The starting design is a 74-residue helical minibinder that lays its third helix across a putative endonuclease from Neisseriaceae, with its first helix against a neighbouring loop. Every structure and every effect described here comes from computation, without any lab measurement.

Target sequence: MLAAEQLALFSLPAPESGGSWSVYLILCDNQSLYCGISNRPEARFAAHLSGKGARYTRIRKPLSMRLVYHELSHEHALRAEIRIKQLTAAQKQQLWQLLPNFQTA

Starting design: SVARELRRIARRLDRLDAAFDRMSVRAVRRRLNRINQHAVRVGMRATGADAERSSELRDQVDALYPLLRERARQ

Modelled complex:
Amino acid sequence: MLAAEQLALFSLPAPESGGSWSVYLILCDNQSLYCGISNRPEARFAAHLSGKGARYTRIRKPLSMRLVYHELSHEHALRAEIRIKQLTAAQKQQLWQLLPNFQTA
Amino acid sequence: SVARELRRIARRLDRLDAAFDRMSVRAVRRRLNRINQHAVRVGMRATGADAERSSELRDQVDALYPLLRERARQ
């Protein structure tokens, strides 16, 4: 997980424990990134990889996921998601490069 | 109920996807923005399984935005 000072470079709040929600970025096969939240990030990503999370045939295929936050309350995860979605594509790429690879238990 | 609203969002998104290529970029963007705003509002009220489903729907909305940008460049 990133330190508060690293998150501040992107105007993102310091980590706060309060629940079971994770905030993630997903990298797609066209190098685009999008942000989501889940209280079951492993299952969410597995559904994406298996194709069951991709309802529409036109969308880009997800390749990997990295967590920006974990153990947030739902409210804090929603607020973080909103702020991350306001980042430019370049800023999301920069953030992505700092995040550790997603590891399953 | 939150569950009913989520089903409505999903149906609106399915209809938009089906019509995607027949609509102008401006019309798609307007509808996608409205669907996204609705999903965010419902997500703020959602709990338990509905909260997870809401976030899944927002992922599906997000997956369509890059395609809109690609089409705008044609």

Along helix 3, binder A51 rests on target W21 and H74, while binder E52, S55, E56 and D59 gather around target R44. Further on, binder R58, D62 and E70 form salt bridges with target E81, K85 and R60, respectively. From helix 1, binder D14, D17 and D21 meet the target loop carrying R55, Y56 and R58. Each mutant is built on the running best, initially this design, and compared with it.

The first mutant changes Q to E at position 60, where the helix 3 glutamine only grazes target G53, R55 and Y56. The substitution is predicted to be neutral and is not kept. E60 lies against target R55 and forms a salt bridge with it, but the attraction may only just repay the cost of stripping water from the charges.

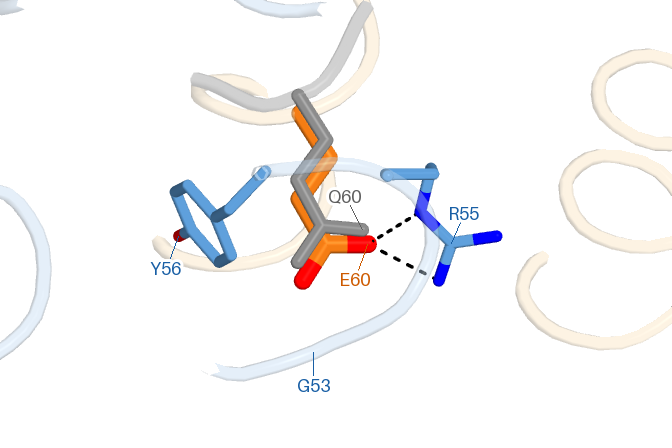
Q to E at position 60, with the old side chain gray, the new one orange, and target G53, R55 and Y56 blue. Dashes in these pictures mark polar contacts in a single prediction; the text goes by what most predictions agree on, which may be fewer bonds.

Next, D to T at position 14 accompanies E to G at position 52. D14 pairs with target R55 and hydrogen-bonds to Y56; E52 pairs with target R44 and hydrogen-bonds to S38 and the N39 backbone. The mutant underperforms in silico. T14 has no stable partner and G52 merely brushes target W21. Losing either acid could be responsible, and glycine may also loosen helix 3.

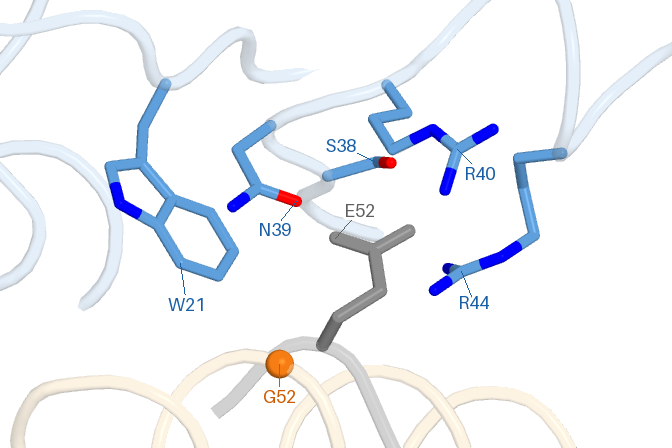
E to G at position 52, with target W21, S38, N39 and R44.

Another mutant combines D to W at position 17 with S to D at position 55. D17 touches target Y56 and pairs with target R58, while S55 hydrogen-bonds to target R44 and the I37 backbone. The combination is predicted to be severely damaging. The binder can no longer be placed reliably, so contacts cannot explain the loss or assign it to either substitution.

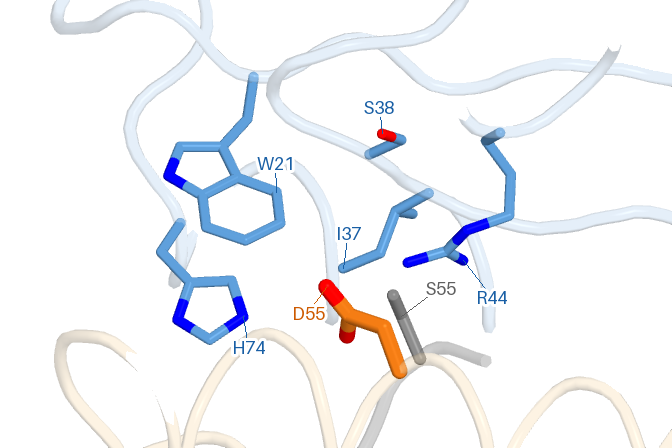
S to D at position 55, with target W21, I37, S38 and R44.

S to W at position 55 replaces only that serine, tucked against target I37 and R44. This mutant underperforms by a wide margin in silico. W55 leans on target W21 and N39 without the serine's hydrogen bonds, and binder A51 loses its hold on target W21 and H74. The indole is probably too large to let this end of helix 3 settle.

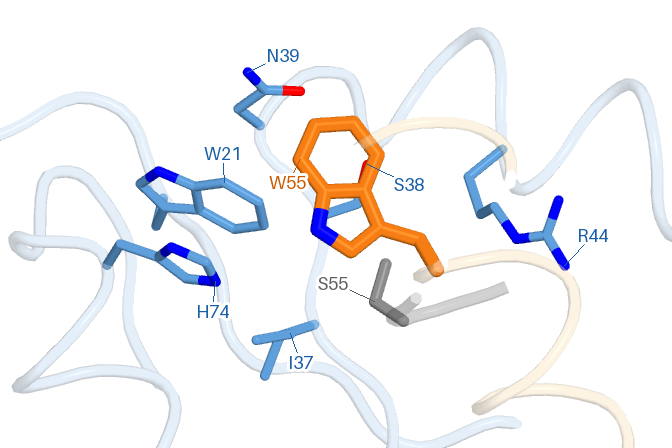
S to W at position 55, with target W21, I37, N39, R44 and H74.

M to F at position 44 comes with A to I at position 63. M44, on helix 2, scarcely reaches target L78 and I82, and A63 touches target I59. The pair is predicted to be advantageous and becomes the running best. F44 spreads over target E75, L78, R79 and I82, while I63 still meets target I59. The ring plausibly buries a nonpolar patch on the target helix, although the two contributions are not separated here.

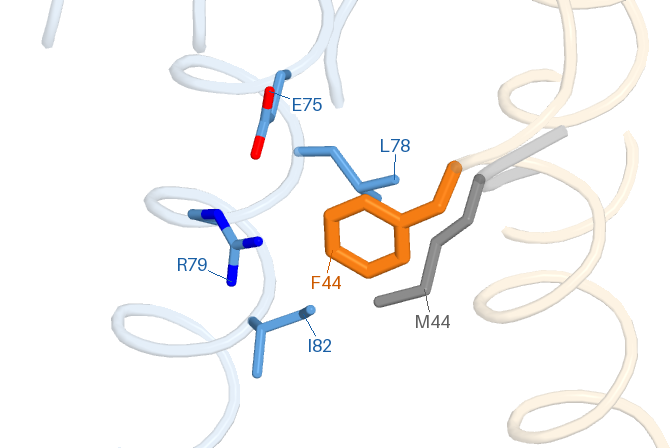
M to F at position 44, with target E75, L78, R79 and I82.

R to Y at position 58 alters a binder arginine that pairs with target E81 while lying near the like-charged K85. The substitution is expected to hurt badly. The tyrosine rests against target L78 and E81 but cannot form a salt bridge, suggesting that the charge pair is worth more than the new packing or any relief from repulsion.

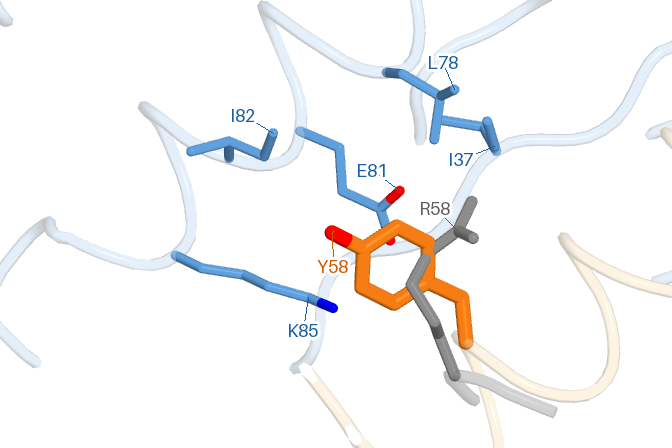
R to Y at position 58, with target L78, E81 and K85.

F to E at position 44 is joined by S to A at position 55. F44 covers the patch around target L78 and I82, and S55 bonds to target I37 and R44. The mutant is predicted to be strongly deleterious. E44 makes no lasting contact, and A55 touches target W21 and I37 without a hydroxyl to offer. Lost nonpolar burial and lost hydrogen bonds may both contribute.

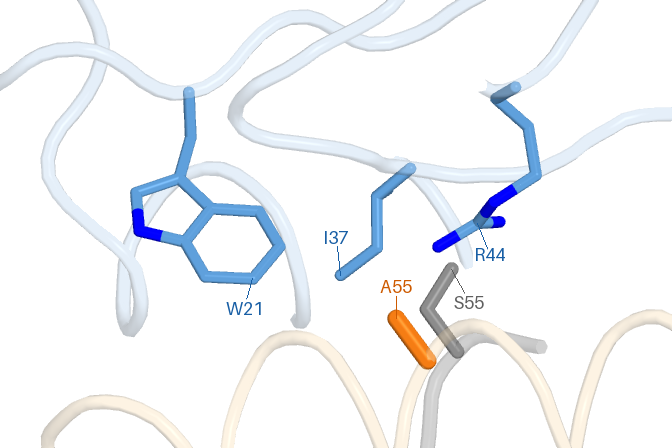
S to A at position 55, with target W21, I37 and R44.

Now take V to Y at position 40 with E to S at position 52. V40, on helix 2, skims target L78 and I82, whereas E52 engages target W21, S38, N39 and R44. This mutant underperforms in silico. Y40 fits against the target helix and hydrogen-bonds to its E81 and K85, but S52 holds only target N39. Losing the salt bridge to target R44 may outweigh whatever the tyrosine adds, consistent with the earlier glycine mutant, though neither isolates position 52.

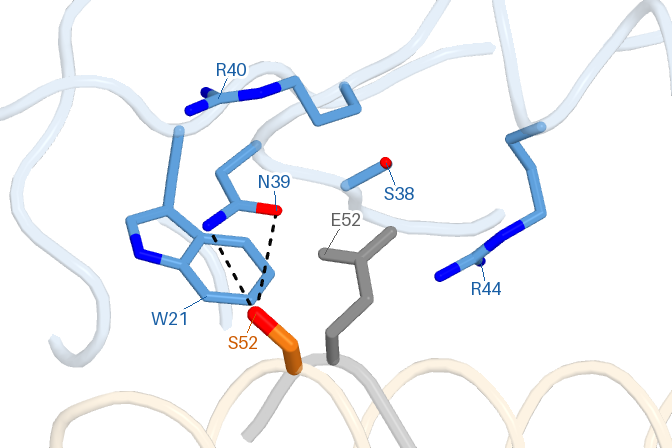
E to S at position 52, with target W21, S38, N39 and R44.

D to I at position 62 replaces an aspartate paired with target K85. The substitution is predicted to be tolerated, and the running best is unchanged. I62 lies against the same lysine, so nonpolar contact may make up for the missing salt bridge.

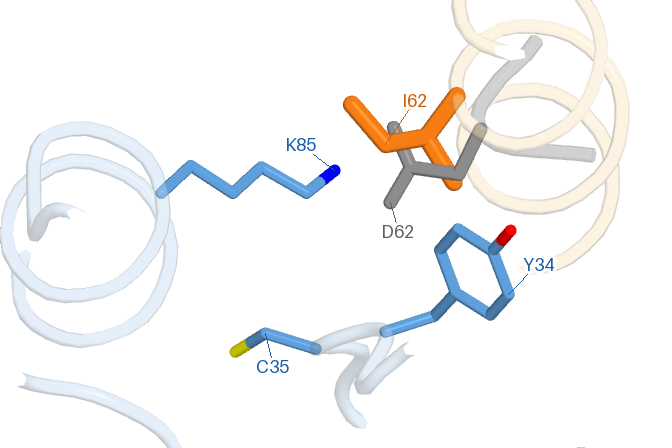
D to I at position 62, with target Y34, C35 and K85.

E to Q at position 70 removes the charge that pairs with target R60 near the end of helix 3. It is predicted to be neutral and is not carried forward. Q70 finds no regular partner, which suggests that this outlying salt bridge contributes little.

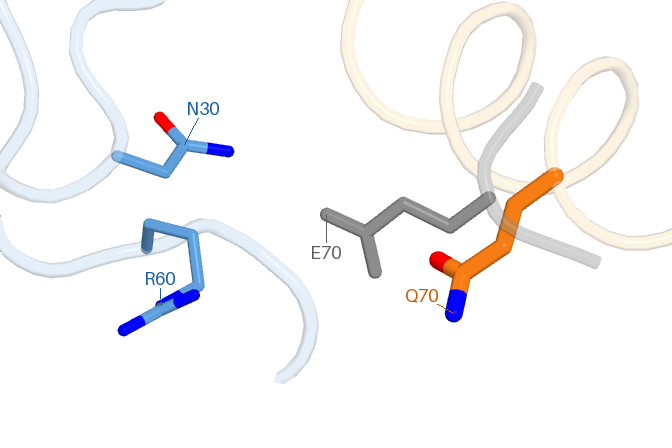
E to Q at position 70, with target N30 and R60.

D to S at position 17 is combined with Q to E at position 60. In the running best, D17 pairs with target R58 and Q60 lies against target R55. The mutant outperforms in silico, and both substitutions are kept. S17 and E60 both touch target R55, E60 adding a salt bridge, while binder F20 and D21 pick up target Y56. Since E60 alone is neutral in the starting design, the gain may depend on S17 or on the substitutions adopted in between.

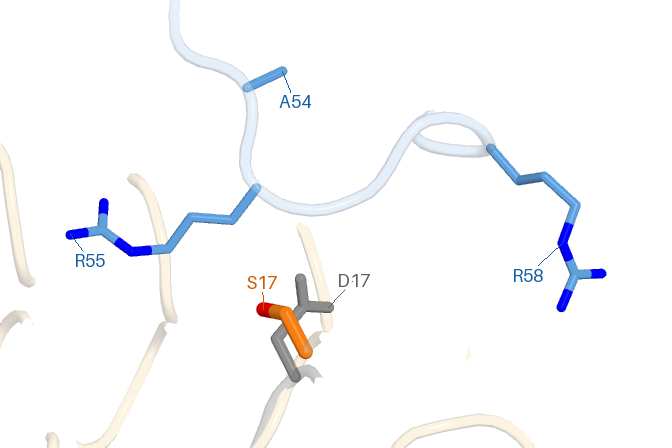
D to S at position 17, with target A54, R55 and R58.

E to K at position 60 reverses the charge now paired with target R55. The change is predicted to be deleterious. K60 has no persistent contact, and binder L13 and D14 also let go of target R55. Repulsion between lysine and arginine probably unsettles the arrangement around this loop.

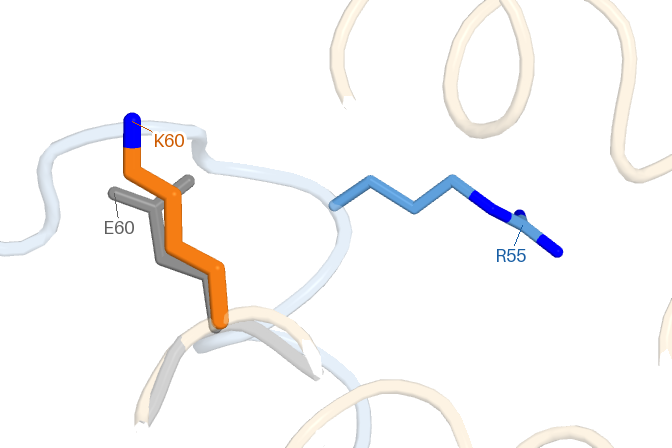
E to K at position 60, with target R55.

G to A at position 43 adds a methyl group where helix 2 passes lightly over target H74 and L78. It is expected to make little difference and is not adopted. A43 settles on target L78, but other packing slips, including that of binder F44 on target E75, so gains and losses may cancel.

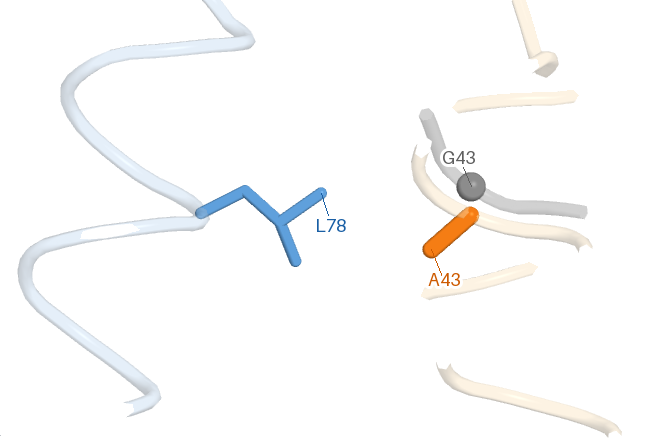
G to A at position 43, with target L78.

F to L at position 20 is paired with E to Q at position 60. F20 rests on target Y56, and E60 holds target R55. Together they are expected to hurt. L20 falls out of steady contact, Q60 shifts to target Y56, and binder L13 and S17 lose target R55. The result fits a role for the acid in this background, but the missing aromatic ring could also matter.

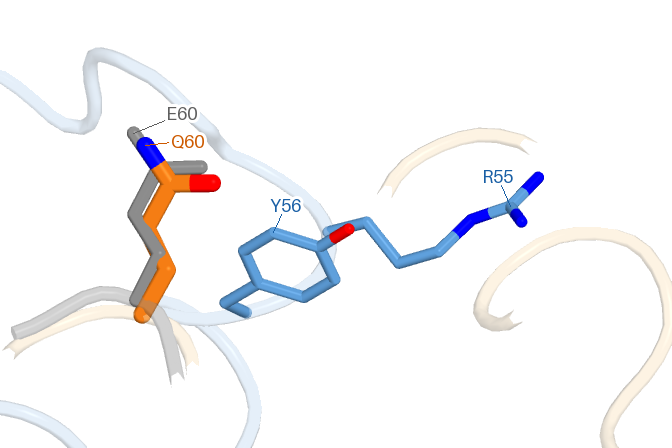
E to Q at position 60, with target R55 and Y56.

F to R at position 44 exchanges the ring lying across target E75, L78, R79 and I82. The mutant underperforms in silico. The binder's new arginine only grazes target L78. As with glutamate here, a flexible charged side chain seems a poor match for the leucine and isoleucine surface, and this time no second substitution complicates the reading.

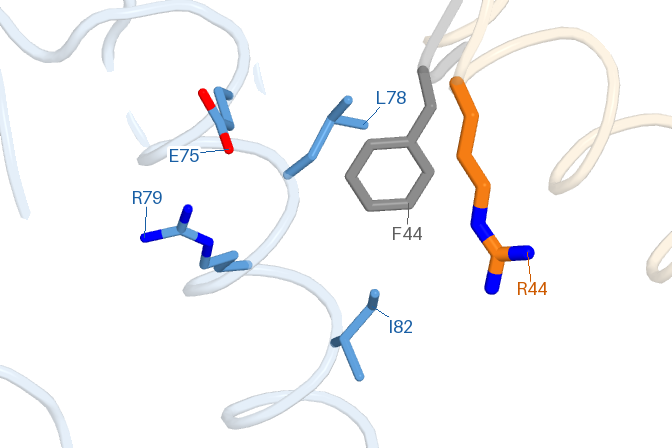
F to R at position 44, with target E75, L78, R79 and I82.

A to S at position 51 adds a hydroxyl to the side chain nestled against target W21 and H74. The substitution is predicted to be damaging. S51 keeps both neighbours and even hydrogen-bonds to target H74, so the local contacts do not explain the result. Burying a polar group may be costly, and further along, binder I63 loses target Y34.

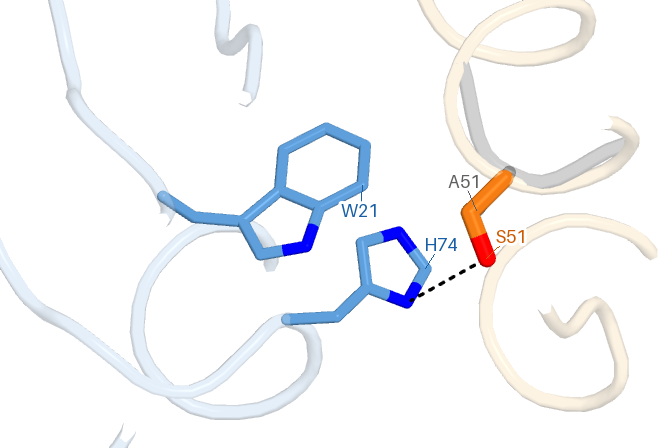
A to S at position 51, with target W21 and H74.

P to I at position 66 replaces a helix 3 proline that touches target S32. It is predicted to be beneficial and enters the running best. I66 reaches target Y34 and R60 as well as S32, although binder F20 and D21 release target Y56. The gain may come from broader packing, from restoring the backbone NH that a helix uses for hydrogen bonding, or from both.

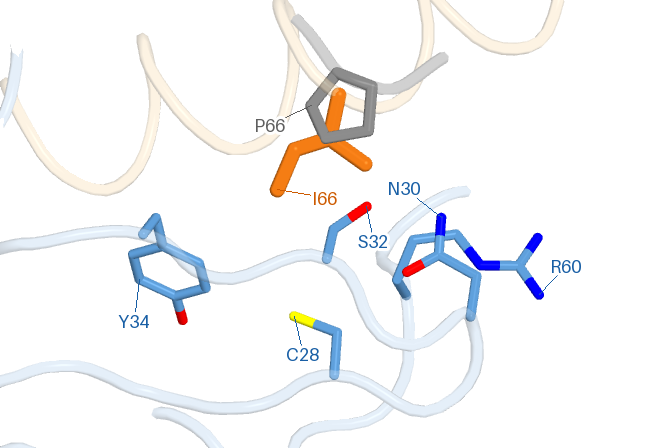
P to I at position 66, with target S32, Y34 and R60.

The overall best design carries M to F at position 44, A to I at position 63, D to S at position 17, Q to E at position 60 and P to I at position 66. It far outperforms the starting design in silico, and its interface is predicted with confidence.

Final design: SVARELRRIARRLDRLSAAFDRMSVRAVRRRLNRINQHAVRVGFRATGADAERSSELRDEVDILYILLRERARQ

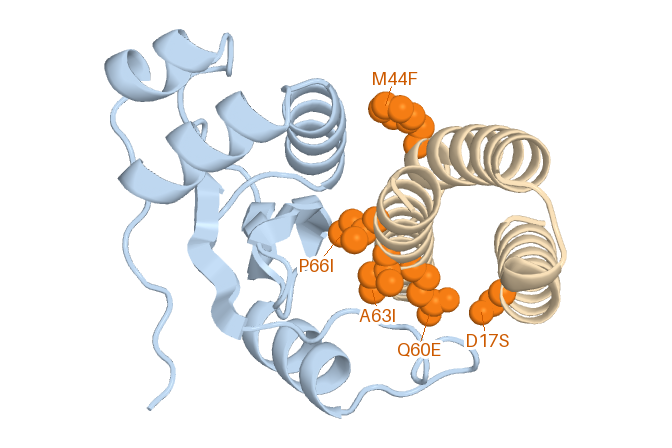
The whole final complex, with the target pale blue, the binder pale orange, and side chains that differ from the start as orange spheres.

For this target, the predictions favor a closely fitted polar centre on helix 3: a small nonpolar residue at position 51, serine at 55 for target I37 and R44, and arginine at 58 for target E81. Acids at binder positions 52 and 59 pair with target R44, though the evidence for 52 comes only from double mutants and 59 is untested. Around this centre, the predictions favor nonpolar packing, with phenylalanine at 44 over target L78 and I82 and isoleucine at 66 against target Y34. Isoleucine at 63 and serine at 17 belong to improved designs without being tested alone. Near target R55, glutamate at 60 appears to suit the later designs, whereas the salt bridges from binder positions 62 and 70 each look dispensable.

The predictions argue against bulk at position 55, a hydroxyl at 51, charge at 44, a positive charge at 60, proline at 66, and giving up the salt bridge at 58 or, probably, at 52.